The target is a DUF3768 domain-containing protein from Alphaproteobacteria.

Target sequence: MSPRLTIAELNDNFRKAFAPGTVVATRGVMALPEKVRERIVRKVRSFDDFTPDNDPHGEHDFGMIRDPDAGNIFWKIDYYDLDCEMGSPDPSDAAVTRRVLTIMLASEY

Starting antibody Fv, numbered sequentially along each chain: VH: QVQLVQSGAEVKKPGSSVKVSCKASGGSDRPYTISWVRQAPGQGLEYLGEVDMKEGTTNYNKKFKGRVTITADKSTSTAYMELSSLRSEDTAVYYCARGFLKAFGLLIPMKYWGQGTMVTVSS VL: DVVMTQSPLSLPVTLGQPASISCRSSQSLVDWFLNTNLNWFQQRPGQSPRRLIYKVSNRSSGVPDRFSGSGSGTDFTLKISRVEAEDVGVYYCMQDLEEPHTFGQGTKLEIK

Predicted starting complex, target first:
Amino acid sequence: MSPRLTIAELNDNFRKAFAPGTVVATRGVMALPEKVRERIVRKVRSFDDFTPDNDPHGEHDFGMIRDPDAGNIFWKIDYYDLDCEMGSPDPSDAAVTRRVLTIMLASEY
Amino acid sequence: QVQLVQSGAEVKKPGSSVKVSCKASGGSDRPYTISWVRQAPGQGLEYLGEVDMKEGTTNYNKKFKGRVTITADKSTSTAYMELSSLRSEDTAVYYCARGFLKAFGLLIPMKYWGQGTMVTVSS
Amino acid sequence: DVVMTQSPLSLPVTLGQPASISCRSSQSLVDWFLNTNLNWFQQRPGQSPRRLIYKVSNRSSGVPDRFSGSGSGTDFTLKISRVEAEDVGVYYCMQDLEEPHTFGQGTKLEIK
Repeated sequence: MSPRLTIAELNDNFRKAFAPGTVVATRGVMALPEKVRERIVRKVRSFDDFTPDNDPHGEHDFGMIRDPDAGNIFWKIDYYDLDCEMGSPDPSDAAVTRRVLTIMLASEY
Repeated sequence: QVQLVQSGAEVKKPGSSVKVSCKASGGSDRPYTISWVRQAPGQGLEYLGEVDMKEGTTNYNKKFKGRVTITADKSTSTAYMELSSLRSEDTAVYYCARGFLKAFGLLIPMKYWGQGTMVTVSS
Repeated sequence: DVVMTQSPLSLPVTLGQPASISCRSSQSLVDWFLNTNLNWFQQRPGQSPRRLIYKVSNRSSGVPDRFSGSGSGTDFTLKISRVEAEDVGVYYCMQDLEEPHTFGQGTKLEIK
């Protein structure tokens, strides 16, 4: 039996692989040129700039990236129940959680 | 609990129009879409289009270009689908279905379905 | 439009036995964010359709765990580990990657 992953590990695995879970983007991000969207996706997947100041609970569930063309971009992981109607009853338990990563312009946050 | 209630069955003549309503009630205040899908007797499912119930934006199946109009009344949580220039092959059950949005993307498509509205086109 | 092709179109099965339904898309259903936009619906006789599975493998609430979805890219499978009498109906795959959203032709599951 493998040890259970932490919330941060579950979030990091999801953000890097875009699985398991669903990744969505706001209208502003989807309106960007394809090359800009590709660059943003790479920066989100490779994000590792977590500090006690920007990640005080250590969950690795939020971050900001900068892009020379799009400006500031936020990404955020939300924890839903299996129907995505309510919050997850236990975000540390992947079996009862649907993770959704949202990529948005800072102006849309 | 989410419920979608559609308007009643319609019998129409060729060349006329039909407008089917779909009233959504219950559920969370989360952004959602109403999609329209039809099913001719003994046939499969065919997507007509959808409306974002908050923004009012629509998407249409181009096969029905110019004949389908989908609208939303936010104050009553009701979507409408109007099909014009009816032909006998438009005889079908018309369903509405509710999906959830997150940001721009459709997070969960067509989770809740209405009871269907039979539209019969005959001379 | 993205063409969705199901096989078989008719699936007689013995109660308690497994069933498998294939769905193939004319193009990859993977989007920019690597979501795979493939869904499964069930329509029992005389009823409205209901969603069984979204994003390839995520079961909707109230869907028994004997239903499972798998696949990648263009090839997808819905499996029923042990068919029950209530599973009689027509099963549709549907893509929501591109507009218009499109359904497969349907697979009619019957008890033989």

Nothing here is measured in a lab: the structures are computed, and each effect is judged from the predicted interface.

When you put VH Lys102 to Leu into the binder, predicted affinity holds. In CDR-H3, the lysine forms a salt bridge with target Asp78 and lies against Tyr80 and Val100. Leucine gives up the bridge, keeps the other two contacts and adds target Cys84, so extra nonpolar contact may offset the lost charge pair. The starting design remains the parent.

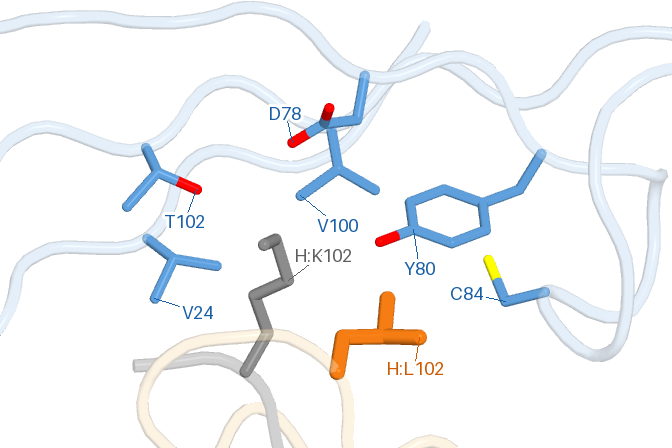
VH Lys102 to Leu, with the old side chain gray, the new one orange, and target residues including Asp78, Tyr80 and Val100 blue. Only one of the repeated predictions is pictured each time, with dashes for its possible hydrogen bonds; a bond that most other predictions lack is treated as absent in the text.

Under VL Asn58 to Thr, modelled binding is essentially unaffected. Both side chains hydrogen-bond from CDR-L2 to target Arg98, which may be why losing asparagine's additional packing there costs little. The mutation is not kept.

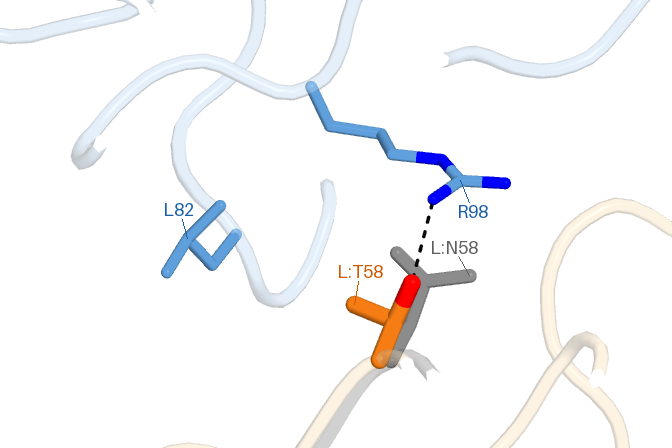
VL Asn58 to Thr, beside target Leu82 and Arg98.

With VL Ser61 to Arg, predicted binding comes out about equal to the parent's. This CDR-L2 serine hydrogen-bonds to target Asp83 through both backbone and side chain. Arginine retains the backbone bond and adds salt bridges to target Asp81 and Asp83, but these may only repay the cost of desolvating and ordering it. Serine stays.

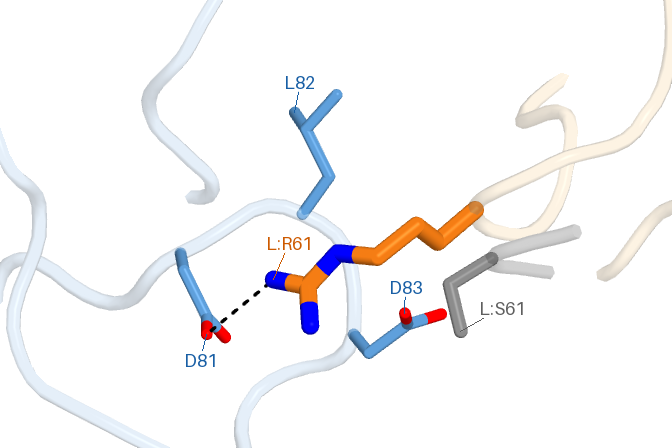
VL Ser61 to Arg, beside target Asp81, Leu82 and Asp83.

Here's what VH Arg30 to Leu plus VL Ser60 to Asp does: it lowers predicted affinity. In CDR-H1, arginine rests against target Tyr80 and Glu85 and hydrogen-bonds to the backbone of Cys84 and Glu85, whereas leucine only touches Glu85. In CDR-L2, serine grazes target Asp83, while aspartate finds no lasting partner. Lost bonds or charge repulsion could be responsible, and both mutations are dropped.

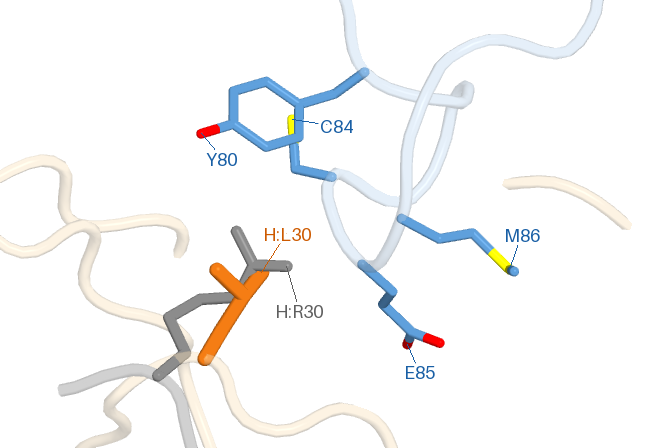
VH Arg30 to Leu, near target Tyr80, Cys84 and Glu85.

With VH Gly105 to Asn in place, the binder is predicted to outperform the parent. The CDR-H3 glycine makes no stable contact, but asparagine sits against target Val24 and hydrogen-bonds to the Ala25 backbone. Securing this strand plausibly outweighs the contact VH Phe104 loses with target Thr26. This candidate becomes the parent.

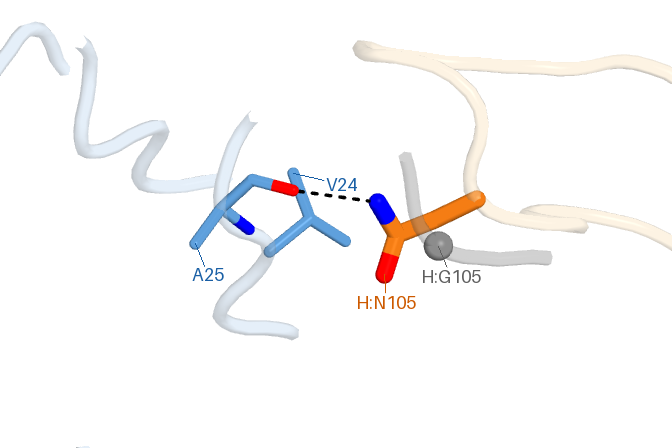
VH Gly105 to Asn, beside target Val24 and Ala25.

All told, the VH Phe100 to Leu variant is expected to bind more strongly. The CDR-H3 phenylalanine contacts only target Glu85, while leucine reaches Cys84 too. The smaller residue may let neighbors settle: VH Ser28 gains hydrogen bonds to target Glu85, and VH Arg30 gains one to target Tyr80, although VL loses contacts with target Val24 and Leu82. The mutation is carried forward alongside VH Asn105.

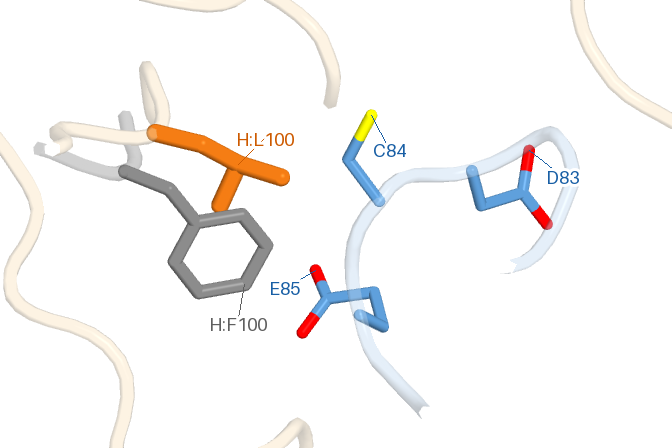
VH Phe100 to Leu, beside target Asp83, Cys84 and Glu85.

When you put VL Phe33 to Val into this parent, predicted affinity falls. The CDR-L1 ring covers a hydrophobic patch of target Phe18, Val23, Ala25, Met30, Val41 and Ile103. Valine reaches only the first two. VL Trp32 shifts onto part of the vacated surface, apparently without making up the difference, so phenylalanine stays.

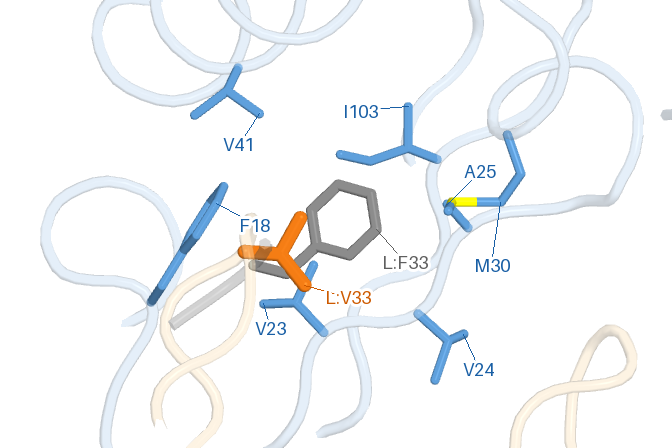
VL Phe33 to Val, among target Phe18, Val23, Met30, Val41 and Ile103.

Under VH Ala103 to Trp together with VL Asn58 to Glu, modelled binding is far worse. The CDR-H3 tryptophan keeps alanine's contact with target Thr26 and adds Glu108, while the CDR-L2 glutamate adds a salt bridge to the existing contact with target Arg98. These apparent gains don't explain the drop, and neither mutation can be singled out. Both are discarded.

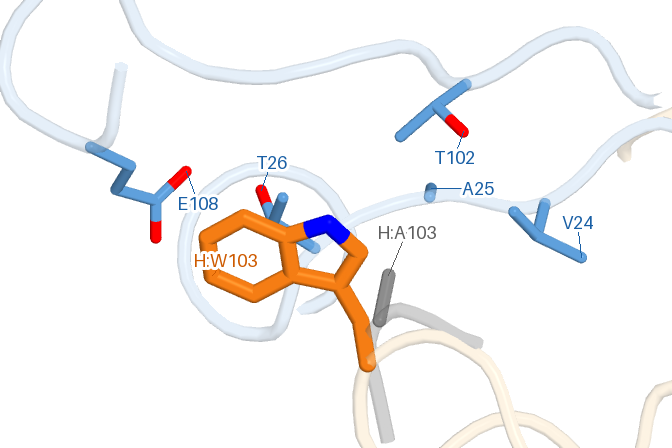
VH Ala103 to Trp, near target Thr26 and Glu108.

With VH Lys102 to Phe, predicted binding comes out much weaker than the parent's. Lysine's salt bridge to target Asp78 and its hydrogen bond to Tyr80 give way to packing against Val24, Tyr80, Cys84 and Val100. VH Asn105 and VH Leu107 both lose contacts, suggesting that the rigid ring disturbs CDR-H3 in a way leucine does not. Lysine stays.

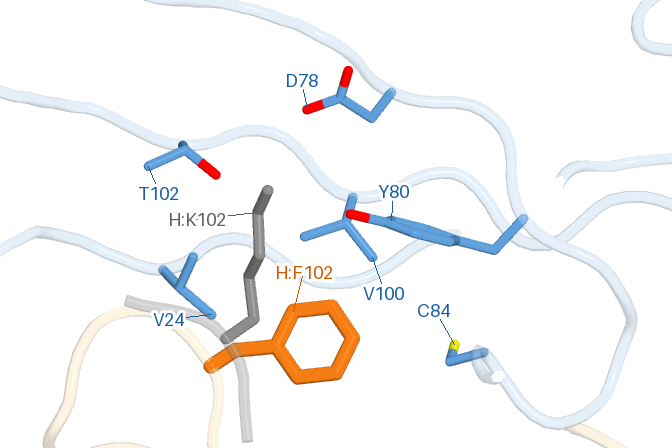
VH Lys102 to Phe, among target Val24, Asp78, Tyr80 and Val100.

Here's what VL Arg59 to Tyr does: it leaves predicted affinity about unchanged. This CDR-L2 position hydrogen-bonds to target Arg98 through its backbone, which either residue can supply, so the side chain probably matters little. The parent is retained.

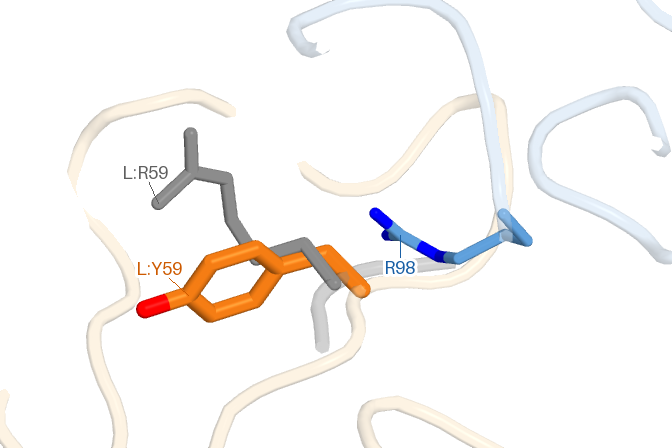
VL Arg59 to Tyr, beside target Arg98.

With VH Lys102 to Leu and VL Asn35 to Ile in place, the binder is predicted to underperform the parent badly. No reliable pose emerges, so the new contacts are unknown. Isoleucine cannot reproduce the CDR-L1 asparagine's hydrogen bond to the target Val23 backbone, which makes it a suspect. However, the leucine is only tested alone in an earlier parent, so blame remains uncertain. Neither is kept.

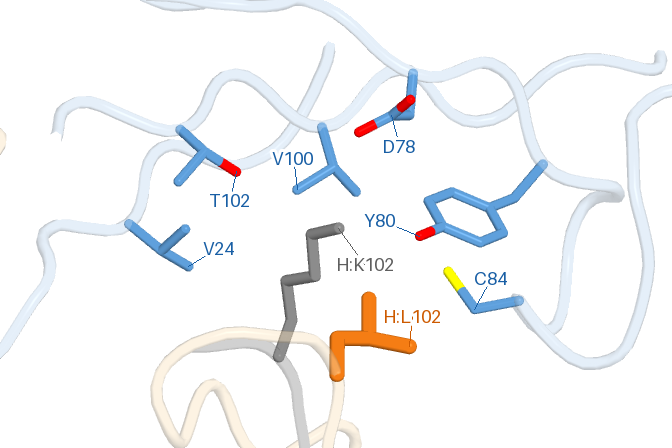
VH Lys102 to Leu, shown with target Asp78, Tyr80 and Val100.

All told, the VL Lys55 to His variant is expected to bind far more weakly. The CDR-L2 lysine only brushes target Thr22. Histidine instead hydrogen-bonds to target Arg98, which loses its bond to the VL Arg59 backbone. That exchange may be unfavorable, though it hardly explains so large a drop. The parent stands.

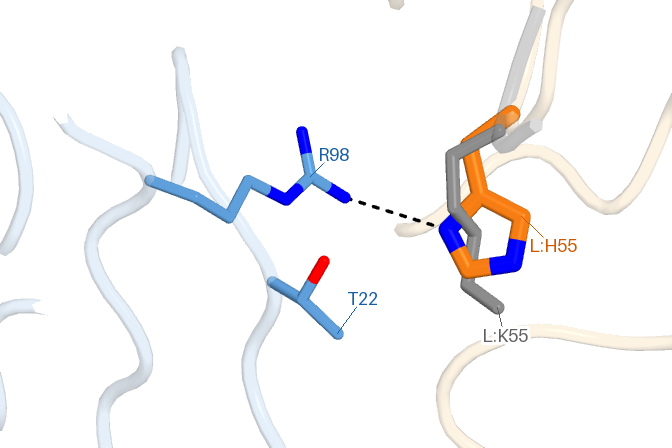
VL Lys55 to His, near target Thr22 and Arg98.

When you put in both VH Arg30 to Leu and VL Phe33 to Asp, predicted affinity falls sharply. Leucine forfeits arginine's hydrogen bonds to target Tyr80 and the Cys84 backbone. Aspartate brings a charge to the target's hydrophobic patch and holds on to Val23 alone. Either could be costly, and the pair is dropped.

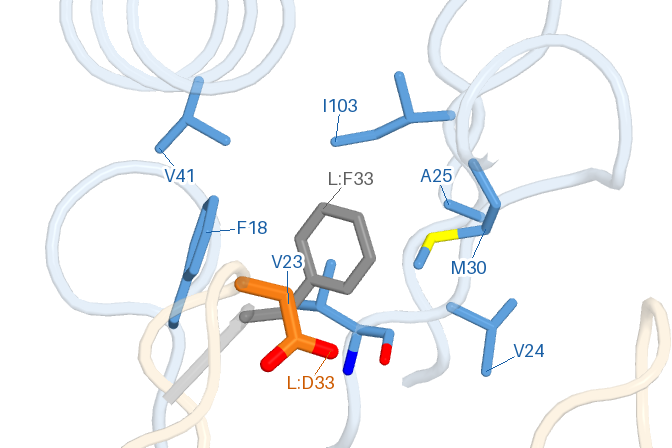
VL Phe33 to Asp, among target Phe18, Val23, Met30 and Ile103.

Under VH Lys102 to Tyr, modelled binding is worse. The ring lies against target Val24, Tyr80 and Val100, and the hydroxyl hydrogen-bonds to Asp78 and Tyr80. Those bonds may explain why it fares less badly than phenylalanine. Still, the salt bridge is gone and VH Arg30 loses its bond to target Tyr80. Lysine is retained.

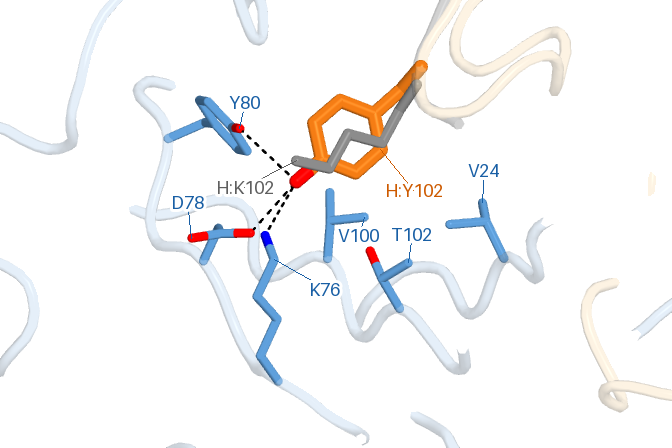
VH Lys102 to Tyr, among target Val24, Asp78, Tyr80 and Val100.

With VH Lys102 to Gly, predicted binding comes out far weaker than the parent's. Glycine loses the bonds to target Asp78 and Tyr80 and, unlike leucine, offers no packing in return. VH Ala103 and VH Asn105 also let go of the target, perhaps because the loop becomes more flexible. This candidate is set aside.

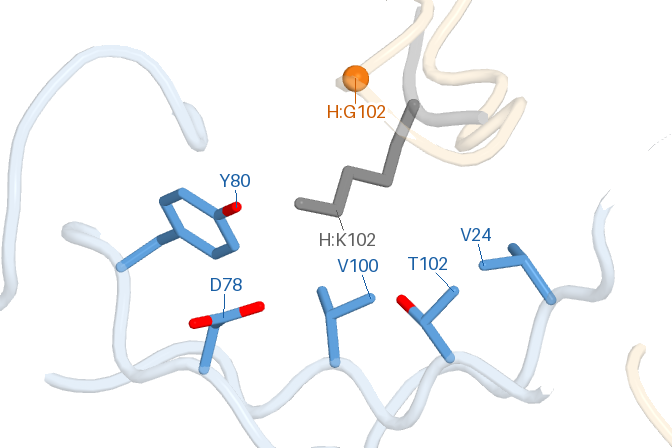
VH Lys102 to Gly, near target Val24, Asp78 and Tyr80.

Here's what VH Ile108 to Arg does: it greatly lowers predicted affinity. The CDR-H3 isoleucine rests against target Cys84. A long, charged side chain may not fit there, but the complex is too uncertain to show what arginine does. The parent is unchanged.

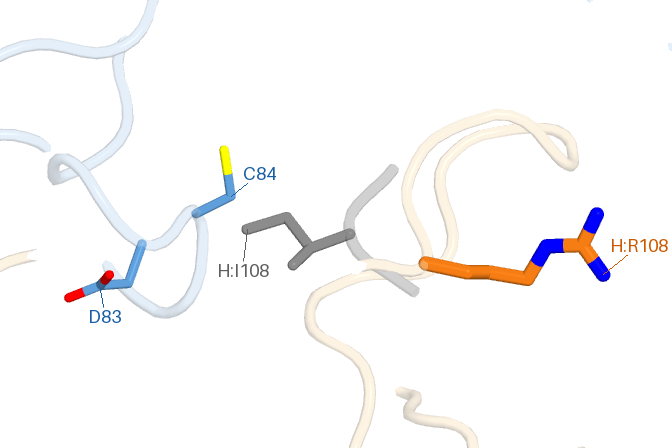
VH Ile108 to Arg, shown with target Asp83 and Cys84.

With VH Ile108 to Thr and VL Phe33 to Leu in place, the binder is predicted to outperform the parent. Threonine preserves the contact with target Cys84. Leucine covers just target Val23 and Val24, while VL Trp32 moves from target Glu34 and Glu38 onto Ala25 and Met30. Target Glu85 trades a hydrogen bond from VH Tyr112 for a salt bridge with VH Arg98. The tryptophan shifts similarly with valine or aspartate at VL position 33, so that move alone cannot explain the gain. Neither mutation can be credited separately, and both are kept.

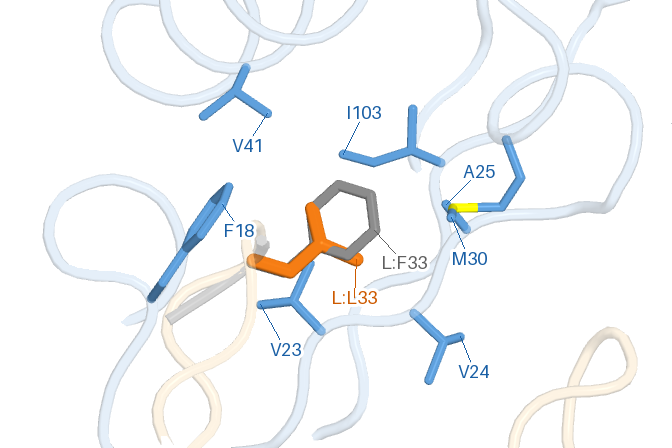
VL Phe33 to Leu, among target Val23, Val24, Ala25 and Met30.

That candidate is the best overall and is predicted to bind far better than the start. It carries VH Phe100 to Leu, VH Gly105 to Asn, VH Ile108 to Thr and VL Phe33 to Leu.

Its sequence: VH: QVQLVQSGAEVKKPGSSVKVSCKASGGSDRPYTISWVRQAPGQGLEYLGEVDMKEGTTNYNKKFKGRVTITADKSTSTAYMELSSLRSEDTAVYYCARGLLKAFNLLTPMKYWGQGTMVTVSS VL: DVVMTQSPLSLPVTLGQPASISCRSSQSLVDWLLNTNLNWFQQRPGQSPRRLIYKVSNRSSGVPDRFSGSGSGTDFTLKISRVEAEDVGVYYCMQDLEEPHTFGQGTKLEIK

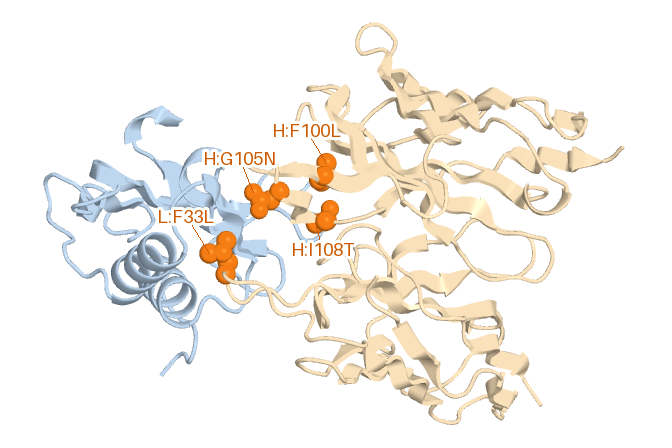
The final complex, with the target pale blue, the binder pale orange, and side chains that differ from the start as orange spheres.

For this target, the predictions favor a binder that engages three neighboring surfaces. Along the target's Val23 to Ala25 strand, they favor side chains that hydrogen-bond to the backbone, as VH Asn105 and VL Asn35 do. Over the hydrophobic patch around target Phe18, Met30 and Val41, they favor sizeable nonpolar residues such as VL Trp32, Leu33 and Leu34.

Along the acidic stretch from target Asp78 to Glu85, the favored arrangement places compact VH Leu100 and Thr108 against target Cys84, with basic VH Arg30, Arg98, Lys102 and Lys111 nearby. Nothing tried beats lysine at VH position 102, though leucine matches it in the starting design.

The predictions argue against aromatics or glycine at VH 102, arginine at VH 108, histidine at VL 55 and a residue as short as valine at VL 33. They also give no reason to chase salt bridges for their own sake, since neither candidate that adds them from CDR-L2 improves on its parent.